# Fitting a minibinder to chitooligosaccharide deacetylase

The surface this binder covers on Serratia marcescens chitooligosaccharide deacetylase is a patch of aromatic and leucine side chains, bordered by charged residues. A 65-residue minibinder meets it with two helices and their connecting loop. All structures and effects on binding here are computed predictions, not measurements.

Target sequence: MEKLLIVNADDFGLSKGQNYGVIEAYQHGVVSSTTAMVNGGGAQHAAALSRQYPGLPIGLHFVLTHGKPLGAMPSLVNEHGELGKWLWRRAEAGELSLDEIHEELQRQFARFVTLFGRPPTHIDSHHHVHMQPQIYPLVEAFAQAQGLPLRLDREEAKRRELALQTPCSTDAFDAGFYGEMISEALFLQRLARADEQGAESLEMMCHPAFLDATILQSKYCHPRLVELDVLTAPTLKAAIAERGFLLGSFQDL

Starting binder: MKKELEELMEELEELLELIVRAIDNHDLSASDLRAMRKLQAAIIKAEEDVEAFLESFDDDDDDDE

Predicted complex (target, then binder):
């Protein structure tokens, strides 16, 4: 029996270069799914592109660590109204407002529907914020109420002792196709790891992009272009199939 | 030679900034994106090669002993 592989390109909507990278890796590569940042500077550009590629599954990439929230979030924004990675320090300090986070999730979901004209196919989050123990139950409940699958790092959930309420997700999630040593060999190594663990469904995270001004200011910059090269390599689809994986999306769960 | 290589790295970063403005300022066709991909990859590769070359000056004593 063939195993399901979902190759999800994160950060759709971040910028035009990110959007073009996602589309290129979908059209000419192995990307089979993406998730959109609806508060990103490229969100409208992403929505316009999506109309040209109606077969591309698009989920919601929930954001609490980048850009501005869609509504008021005094517990998380800085003095300029911006979100950032200080979320982690405020979580440790007991300063998160779960009401604010819930309202923002609802707003980002609603904006997704306005932009793309349809509900998202699944939910994940930028910087994996939904796996934070105080946040996770809220996002899981929201996804279940919407009837949507959720990205789930089961190894991280176990380490954090999260109480899972039978979320719809893949058997495994892999974030190891990331960093300064991106290659086709690394991609295939991550597939082999999941197969050795007995996973029958796997989500692989990726960030293919063309470089633009937004991405040049990101801490994860040049490797996004390398990811684009690897994910569009002419040999990769065959290598995936040879290892017993079939490309699909969260709609195939 | 180290100084010249450091100056070359600065020039490559300026070229990269020039090229990325095209994505910011225009809607690119599929053929434009293919050409842009090659240009961005070439600059990144050149930066990698310059960086590796710079490291050889720091490691000179180790290579040929």
């Amino acid at each position: 029996m063939e195993k399901l592989l979902i190759v999800n390109a994160d950060d759709f909507g971040l910028s035009k270069g990110q959007n073009y990278g996602v589309i290129e890796a979908y059209q000419h590569g192995v990307v089979s799914s993406t998730t959109a940042m609806v508060n990103g500077g490229g969100a409208q550009h992403a929505a316009a592109l999506s109309r040209q590629y109606p077969g591309l599954p698009i989920g919601l990439h929930f954001v609490l660590t980048h850009g501005k929230p869609l509504g008021a979030m005094p517990s998380l924004v800085n003095e300029h109204g911006e979100l950032g990675k200080w979320l982690w320090r405020r979580a440790e300090a007991g300063e998160l407002s779960l009401d604010e986070i819930h309202e923002e999730l609802q707003r980002q979901f609603a904006r997704f529907v306005t932009l793309f004209g349809r509900p998202p196919t699944h939910i994940d989050s930028h910087h994996h914020v939904h796996m934070q123990p105080q946040i996770y139950p809220l996002v899981e409940a929201f996804a279940q109420a919407q009837g949507l699958p959720l990205r789930l790092d089961r190894e991280e959930a176990k380490r954090r002792e999260l109480a899972l309420q039978t979320p719809c997700s893949t058997d495994a999630f892999d974030a190891g196709f990331y960093g300064e040593m991106i290659s086709e060999a690394l991609f295939l190594q991550r597939l082999a790891r999941a197969d050795e663990q007995g996973a029958e469904s796997l989500e692989m995270m990726c960030h293919p992009a063309f470089l633009d001004a937004t991405i040049l200011q990101s801490k994860y910059c040049h490797p996004r272009l390398v990811e684009l090269d690897v994910l569009t390599a002419p040999t990769l689809k065959a290598a995936i199939a040879e290892r017993g994986f079939l490309l699909g999306s969260f709609q195939d769960l | 030679m180290k100084k010249e290589l450091e100056e070359l790295m600065e020039e490559l970063e300026e070229l990269l900034e020039l090229i990325v403005r095209a994505i910011d300022n225009h809607d690119l066709s599929a053929s434009d994106l293919r050409a842009m991909r090659k240009l961005q990859a070439a600059i990144i590769k050149a930066e990698e090669d310059v960086e590796a070359f710079l490291e050889s000056f720091d490691d000179d004593d180790d290579d040929d002993e």

In the binder's first helix, L16 and V20 rest against target L211 and L216, while I23 reaches target Y20 and F210. The loop meets target K16 and Y20, and the second helix contributes L33, R37, Q40 and I44. Each variant is built from, and compared with, the best design so far, called the incumbent.

## 1. I23S+L33M

Does the I23S+L33M variant lose affinity for the target? Yes, predicted affinity drops, and the starting design stays.

Binder I23 and L33 lean on target Y20 and F210 from different helices. Serine offers these rings little nonpolar surface, and methionine is more flexible than leucine. Either could matter, but the variant cannot be placed reliably on the target, so its contacts are unknown.

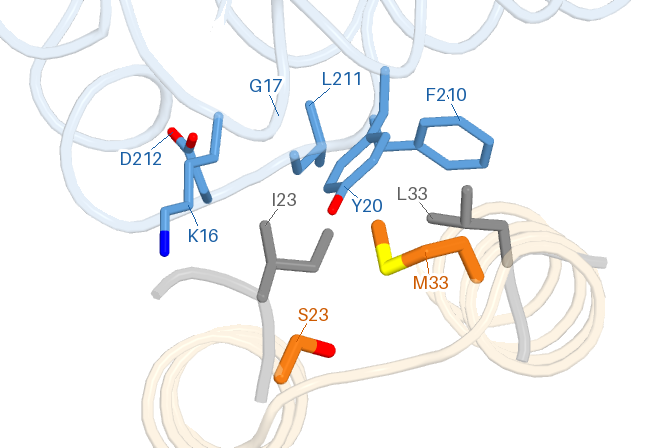
I23S+L33M is shown near target K16, Y20, F210 and D212, with old side chains gray, new ones orange and target residues blue. Each close-up shows one of several predicted models, with close polar atoms joined by dashes; the description keeps to bonds found in a majority of the models.

## 2. E17A+I44Q

Should E17A+I44Q bind worse than the incumbent? Yes, it is predicted to bind far worse, and it is set aside.

Binder E17 only grazes target L216, whereas I44 sits against target L211 and H222. No dependable arrangement emerges for the variant. A polar amide at a nonpolar contact is the likelier culprit, although the substitutions are not tested separately.

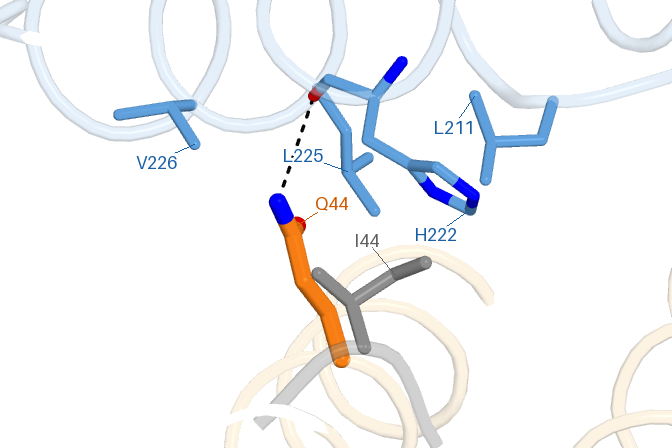
I44Q is shown with target L211, H222, L225 and V226.

## 3. R37F

In the computational model, does R37F tighten or loosen the complex? It tightens the modelled complex, and this variant becomes the incumbent.

Binder R37 forms salt bridges with target E24 and D229, plus hydrogen bonds to target T232 and the L228 backbone. Phenylalanine gives these up and lies against target F210, L225, L228 and D229. Binder M36 also gains target F210, and binder Q40 gains target L225, while binder L16 leaves target L216. Burying a ring here is apparently worth more than arginine's polar bonds, which must compete with water.

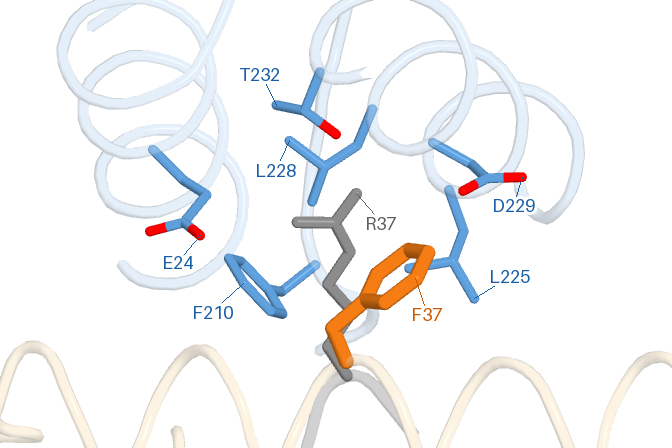
R37F is shown among target E24, F210, L225, L228, D229 and T232.

## 4. D27E+F37A

Does D27E+F37A disrupt association with the target? Yes, predicted association is badly disrupted, so D27 and F37 remain.

Alanine removes the ring that covers target F210, L225 and L228. In the binder's loop, glutamate lengthens the side chain that pairs with target K16. Losing so much nonpolar surface is a plausible cause, but there is no trustworthy structure to confirm it.

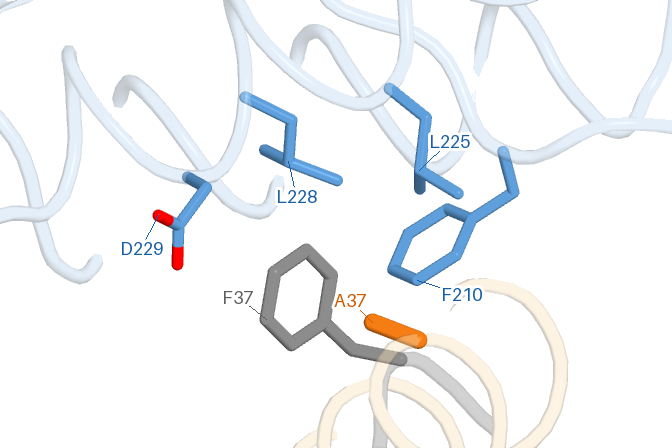
F37A is shown with target F210, L225, L228 and D229.

## 5. L28S

Does L28S cost the binder affinity? Yes, the predicted loss is large, and leucine is kept.

Binder L28, in the loop, meets target Y20 through both packing and a backbone hydrogen bond. Serine could in principle keep that bond, yet the variant finds no reliable placement. This suggests that the leucine side chain matters, by covering the tyrosine or by shaping the loop.

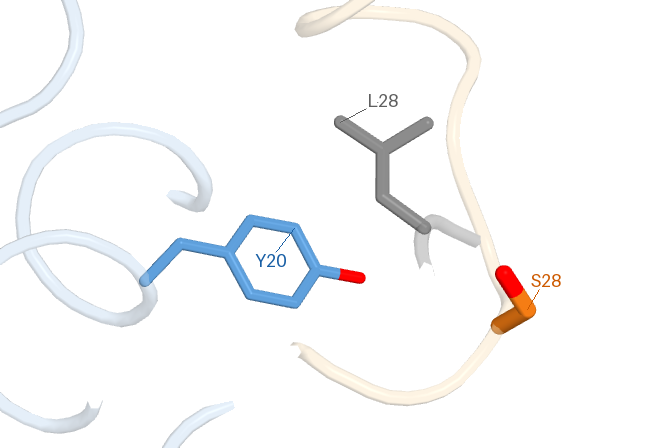
L28S is shown beside target Y20.

## 6. L33Y+I44L

Should we expect weaker binding from L33Y+I44L? Yes, much weaker binding is predicted, and the incumbent stands.

Tyrosine adds bulk and a hydroxyl where binder L33 meets target Y20 and F210. Leucine moves the branch point of binder I44, next to target L211 and H222. Either could spoil a close fit, but the modelled complex is too uncertain to say which.

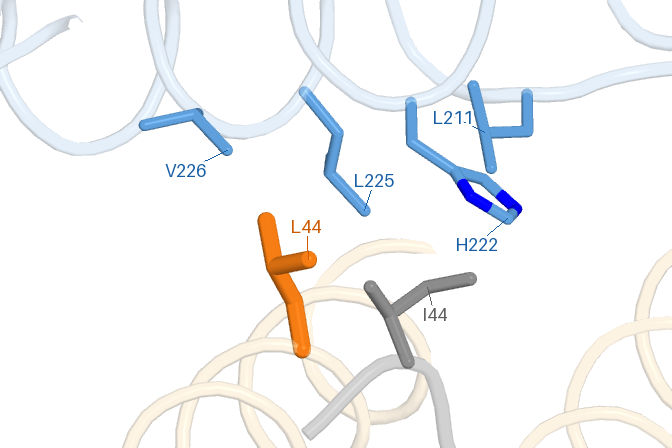
I44L is shown with target L211, H222, L225 and V226.

## 7. V20A+I23V

Does V20A+I23V tighten or loosen the modelled complex? It is predicted to tighten it, and both substitutions are carried forward.

Both first-helix side chains shrink. Binder A20 keeps target D212 and L216 but lets go of L211 and A213. Binder V23 keeps target Y20 and D212 but loses K16 and F210. Meanwhile, binder L16 reaches target H222, and binder D24 gains a hydrogen bond to the target A213 backbone. Smaller residues may let the helix settle better, though neither substitution can be credited alone.

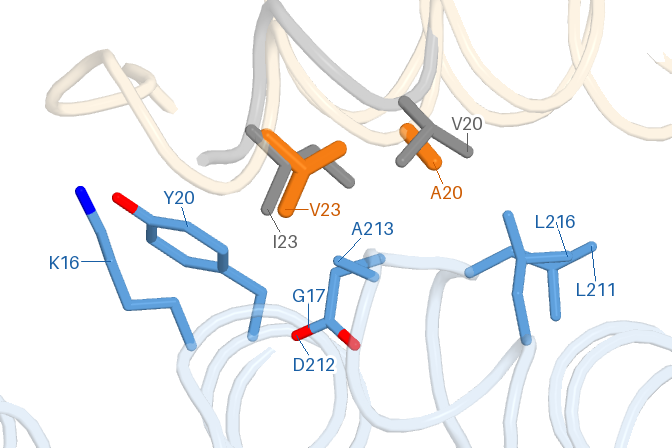
V20A+I23V is shown with target K16, Y20, L211, D212, A213 and L216.

## 8. L16V+D27E

Does L16V+D27E interfere with association? No, predicted association is about the same, and the incumbent is retained.

Binder L16 touches target L211, L216 and H222, while valine reaches only L216. Binder E27 loses the salt bridge that D27 makes with target K16, and binder Q40 picks up target F210. The lost contacts seem dispensable or compensated, which points toward F37A as the main problem in variant 4.

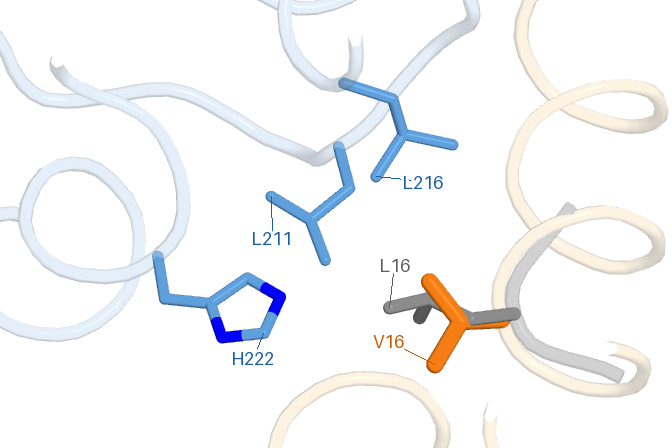
L16V is shown with target L211, L216 and H222.

## 9. H26W+L33S

Is affinity lost with H26W+L33S? Yes, computed affinity falls sharply, and neither substitution is kept.

Binder H26 makes backbone hydrogen bonds with target K16 and Y20, and tryptophan retains only the first. Binder S33 merely brushes target Y20 and F210, where leucine packs against both. Uncovering those rings probably hurts, though the bulky tryptophan may contribute.

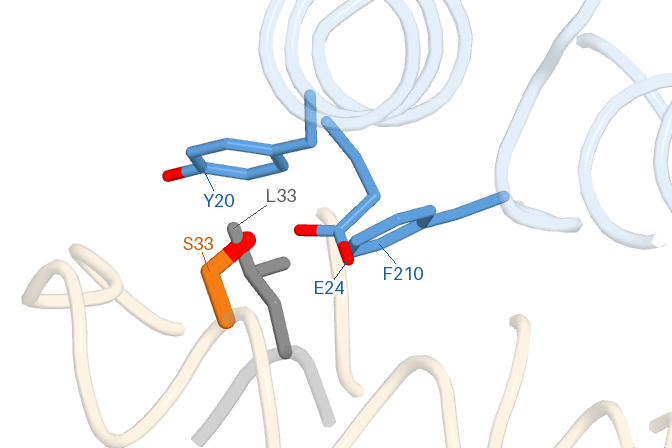
L33S is shown with target Y20, E24 and F210.

## 10. E17Y+A20L

Is E17Y+A20L likely to bind less well than the incumbent? Yes, far less well according to the prediction, so it is dropped.

Binder A20 sits against target D212 and L216, and binder E17 skims the latter. Both side chains grow, and the variant has no credible docked position. Crowding at position 20 would fit the result of variant 7, but the tyrosine cannot be ruled out.

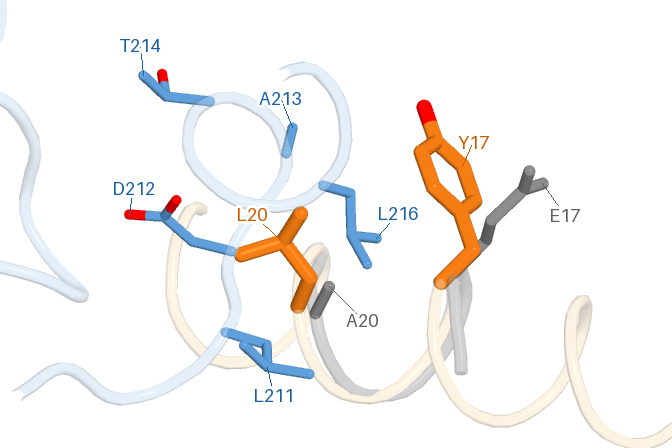
E17Y+A20L is laid onto the earlier design's pose, beside target L211, D212, A213, T214 and L216.

## 11. L28V

Is the complex tighter or looser with L28V? The modelled complex is much looser, and L28 stays.

Valine preserves both the packing and the backbone hydrogen bond with target Y20, although binder M36 loses target F210. These contacts hardly explain so large a drop. Since serine also fares badly, the loop may need leucine's particular length and shape.

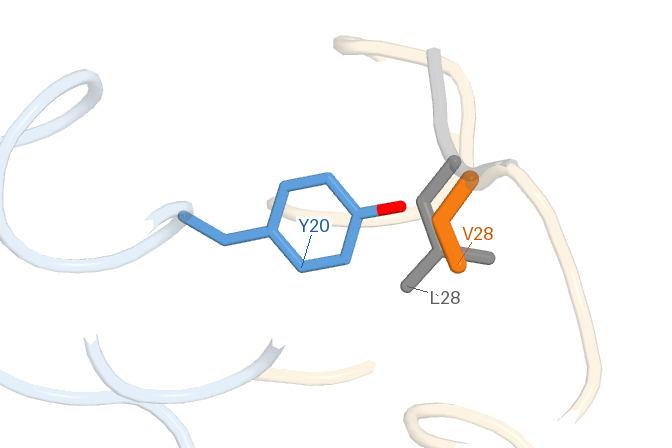
L28V is shown beside target Y20.

## 12. E17R+A41G

Does E17R+A41G disturb the binder's association? No, computed association is essentially unaffected, and the incumbent holds.

Binder R17 lies against target L216, which glutamate only skims. Binder position 41 remains at the fringe of target L225 as either alanine or glycine. Both sites look peripheral, though a small gain from arginine could be masking glycine's tendency to weaken helices.

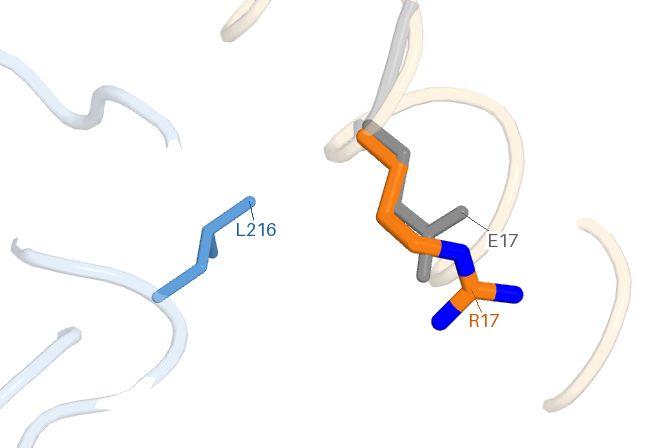
E17R is shown beside target L216.

## 13. D24K+R34A

Does the D24K+R34A variant give up affinity? Yes, it suffers a large predicted loss and is discarded.

Binder D24 lies near the equally negative target D212, so reversing its charge looks attractive. However, lysine loses the hydrogen bonds to target K16 and the A213 backbone, and forms no salt bridge. Binder A34 loses arginine's faint contact with target E24. Binder H26 also loses its bond to target K16, and binder M36 leaves target F210. Aspartate's hydrogen bonding may outweigh the repulsion, though R34A could share the blame.

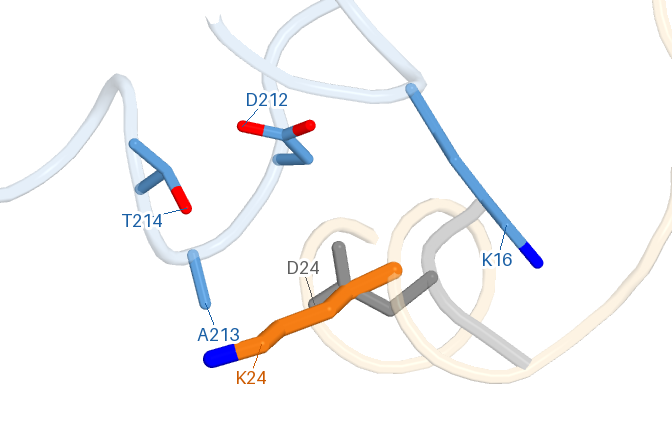
D24K is shown with target K16, D212, A213 and T214.

## 14. H26Y+E47I

Should H26Y+E47I bind worse than the incumbent? No, it is expected to bind about as well, and the incumbent continues.

Binder Y26 keeps the backbone bond to target K16 but not the one to Y20. Binder I47 turns a glancing contact with target H222 into packing, with no net benefit for the pair. Tryptophan at position 26 loses the same bond, which strengthens the suspicion against L33S in variant 9.

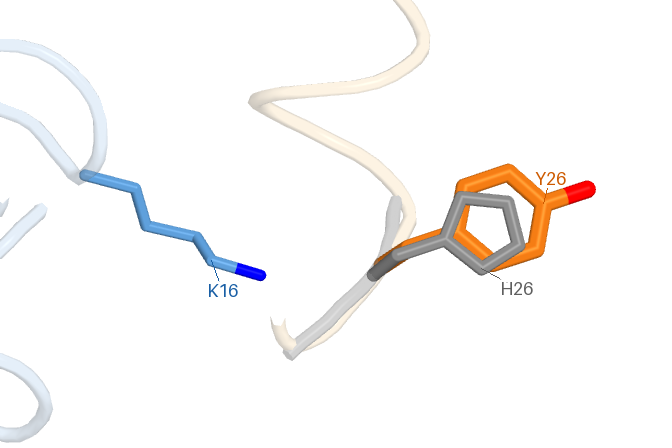
H26Y is shown beside target K16.

## 15. I19V+A30H

Does I19V+A30H tighten or loosen the computed complex? It tightens it in the prediction, making this variant the incumbent.

Binder position 19 has no lasting target contact before or after, and neither does A30. Binder H30, early in the second helix, hydrogen-bonds to target E24 and rests against target H28, while binder F37 loses target L228. The new foothold plausibly explains the gain, though an indirect effect of I19V remains possible.

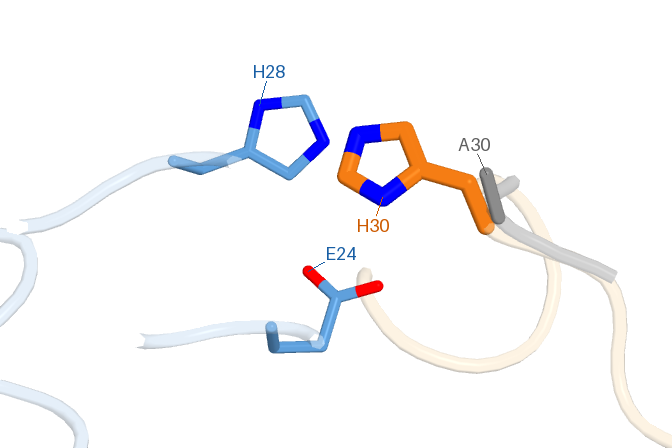
A30H is shown with target E24 and H28.

## 16. H30S+Q40M

Does H30S+Q40M disrupt association? Yes, predicted association weakens, and neither substitution is adopted.

Binder S30 scarcely reaches target E24 and H28. Binder M40 spreads over target F210, L211 and L225, but lacks glutamine's hydrogen bond to the L211 backbone, and binder I44 loses target L211. The added nonpolar contact seemingly fails to repay the combined losses.

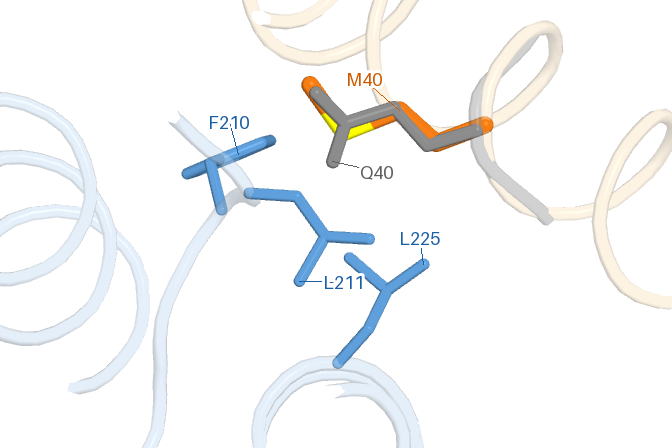
Q40M is shown with target F210, L211 and L225.

## What this target wants from a binder

The best design is variant 15, which carries I19V+V20A+I23V+A30H+R37F and is predicted to bind far better than the start.

Final binder: MKKELEELMEELEELLELVARAVDNHDLSHSDLRAMFKLQAAIIKAEEDVEAFLESFDDDDDDDE

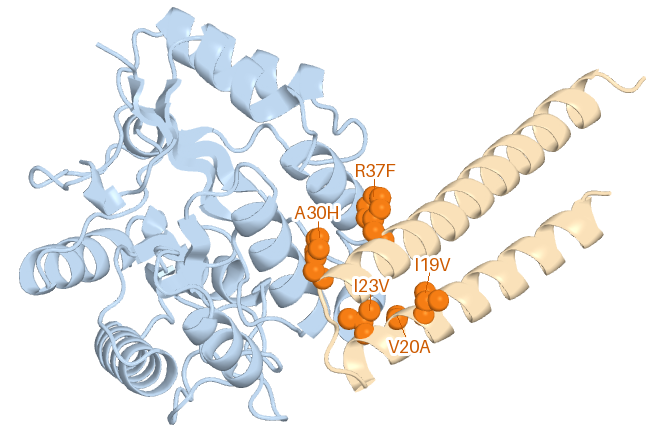
The whole final complex is shown with the target pale blue, the binder pale orange and side chains that differ from the start as orange spheres.

The predictions favor a closely fitted nonpolar core. The clearest evidence supports phenylalanine at binder position 37, near target L225, and leucine at 28, against target Y20. Paired substitutions also support binder L33 over target Y20 and F210, binder I44 by target L211 and H222, and the small binder residues A20 and V23 facing target D212.

Around that core, they favor side chains that make specific hydrogen bonds: binder D24 and Q40 to the target backbone, and binder H30 to target E24. Binder positions 16, 17, 26, 27, 41 and 47 each tolerate at least one substitution. The predictions argue against shortening L28 and, less directly, against bulk at 20, positive charge at 24, and polar replacements at 23, 33 or 44.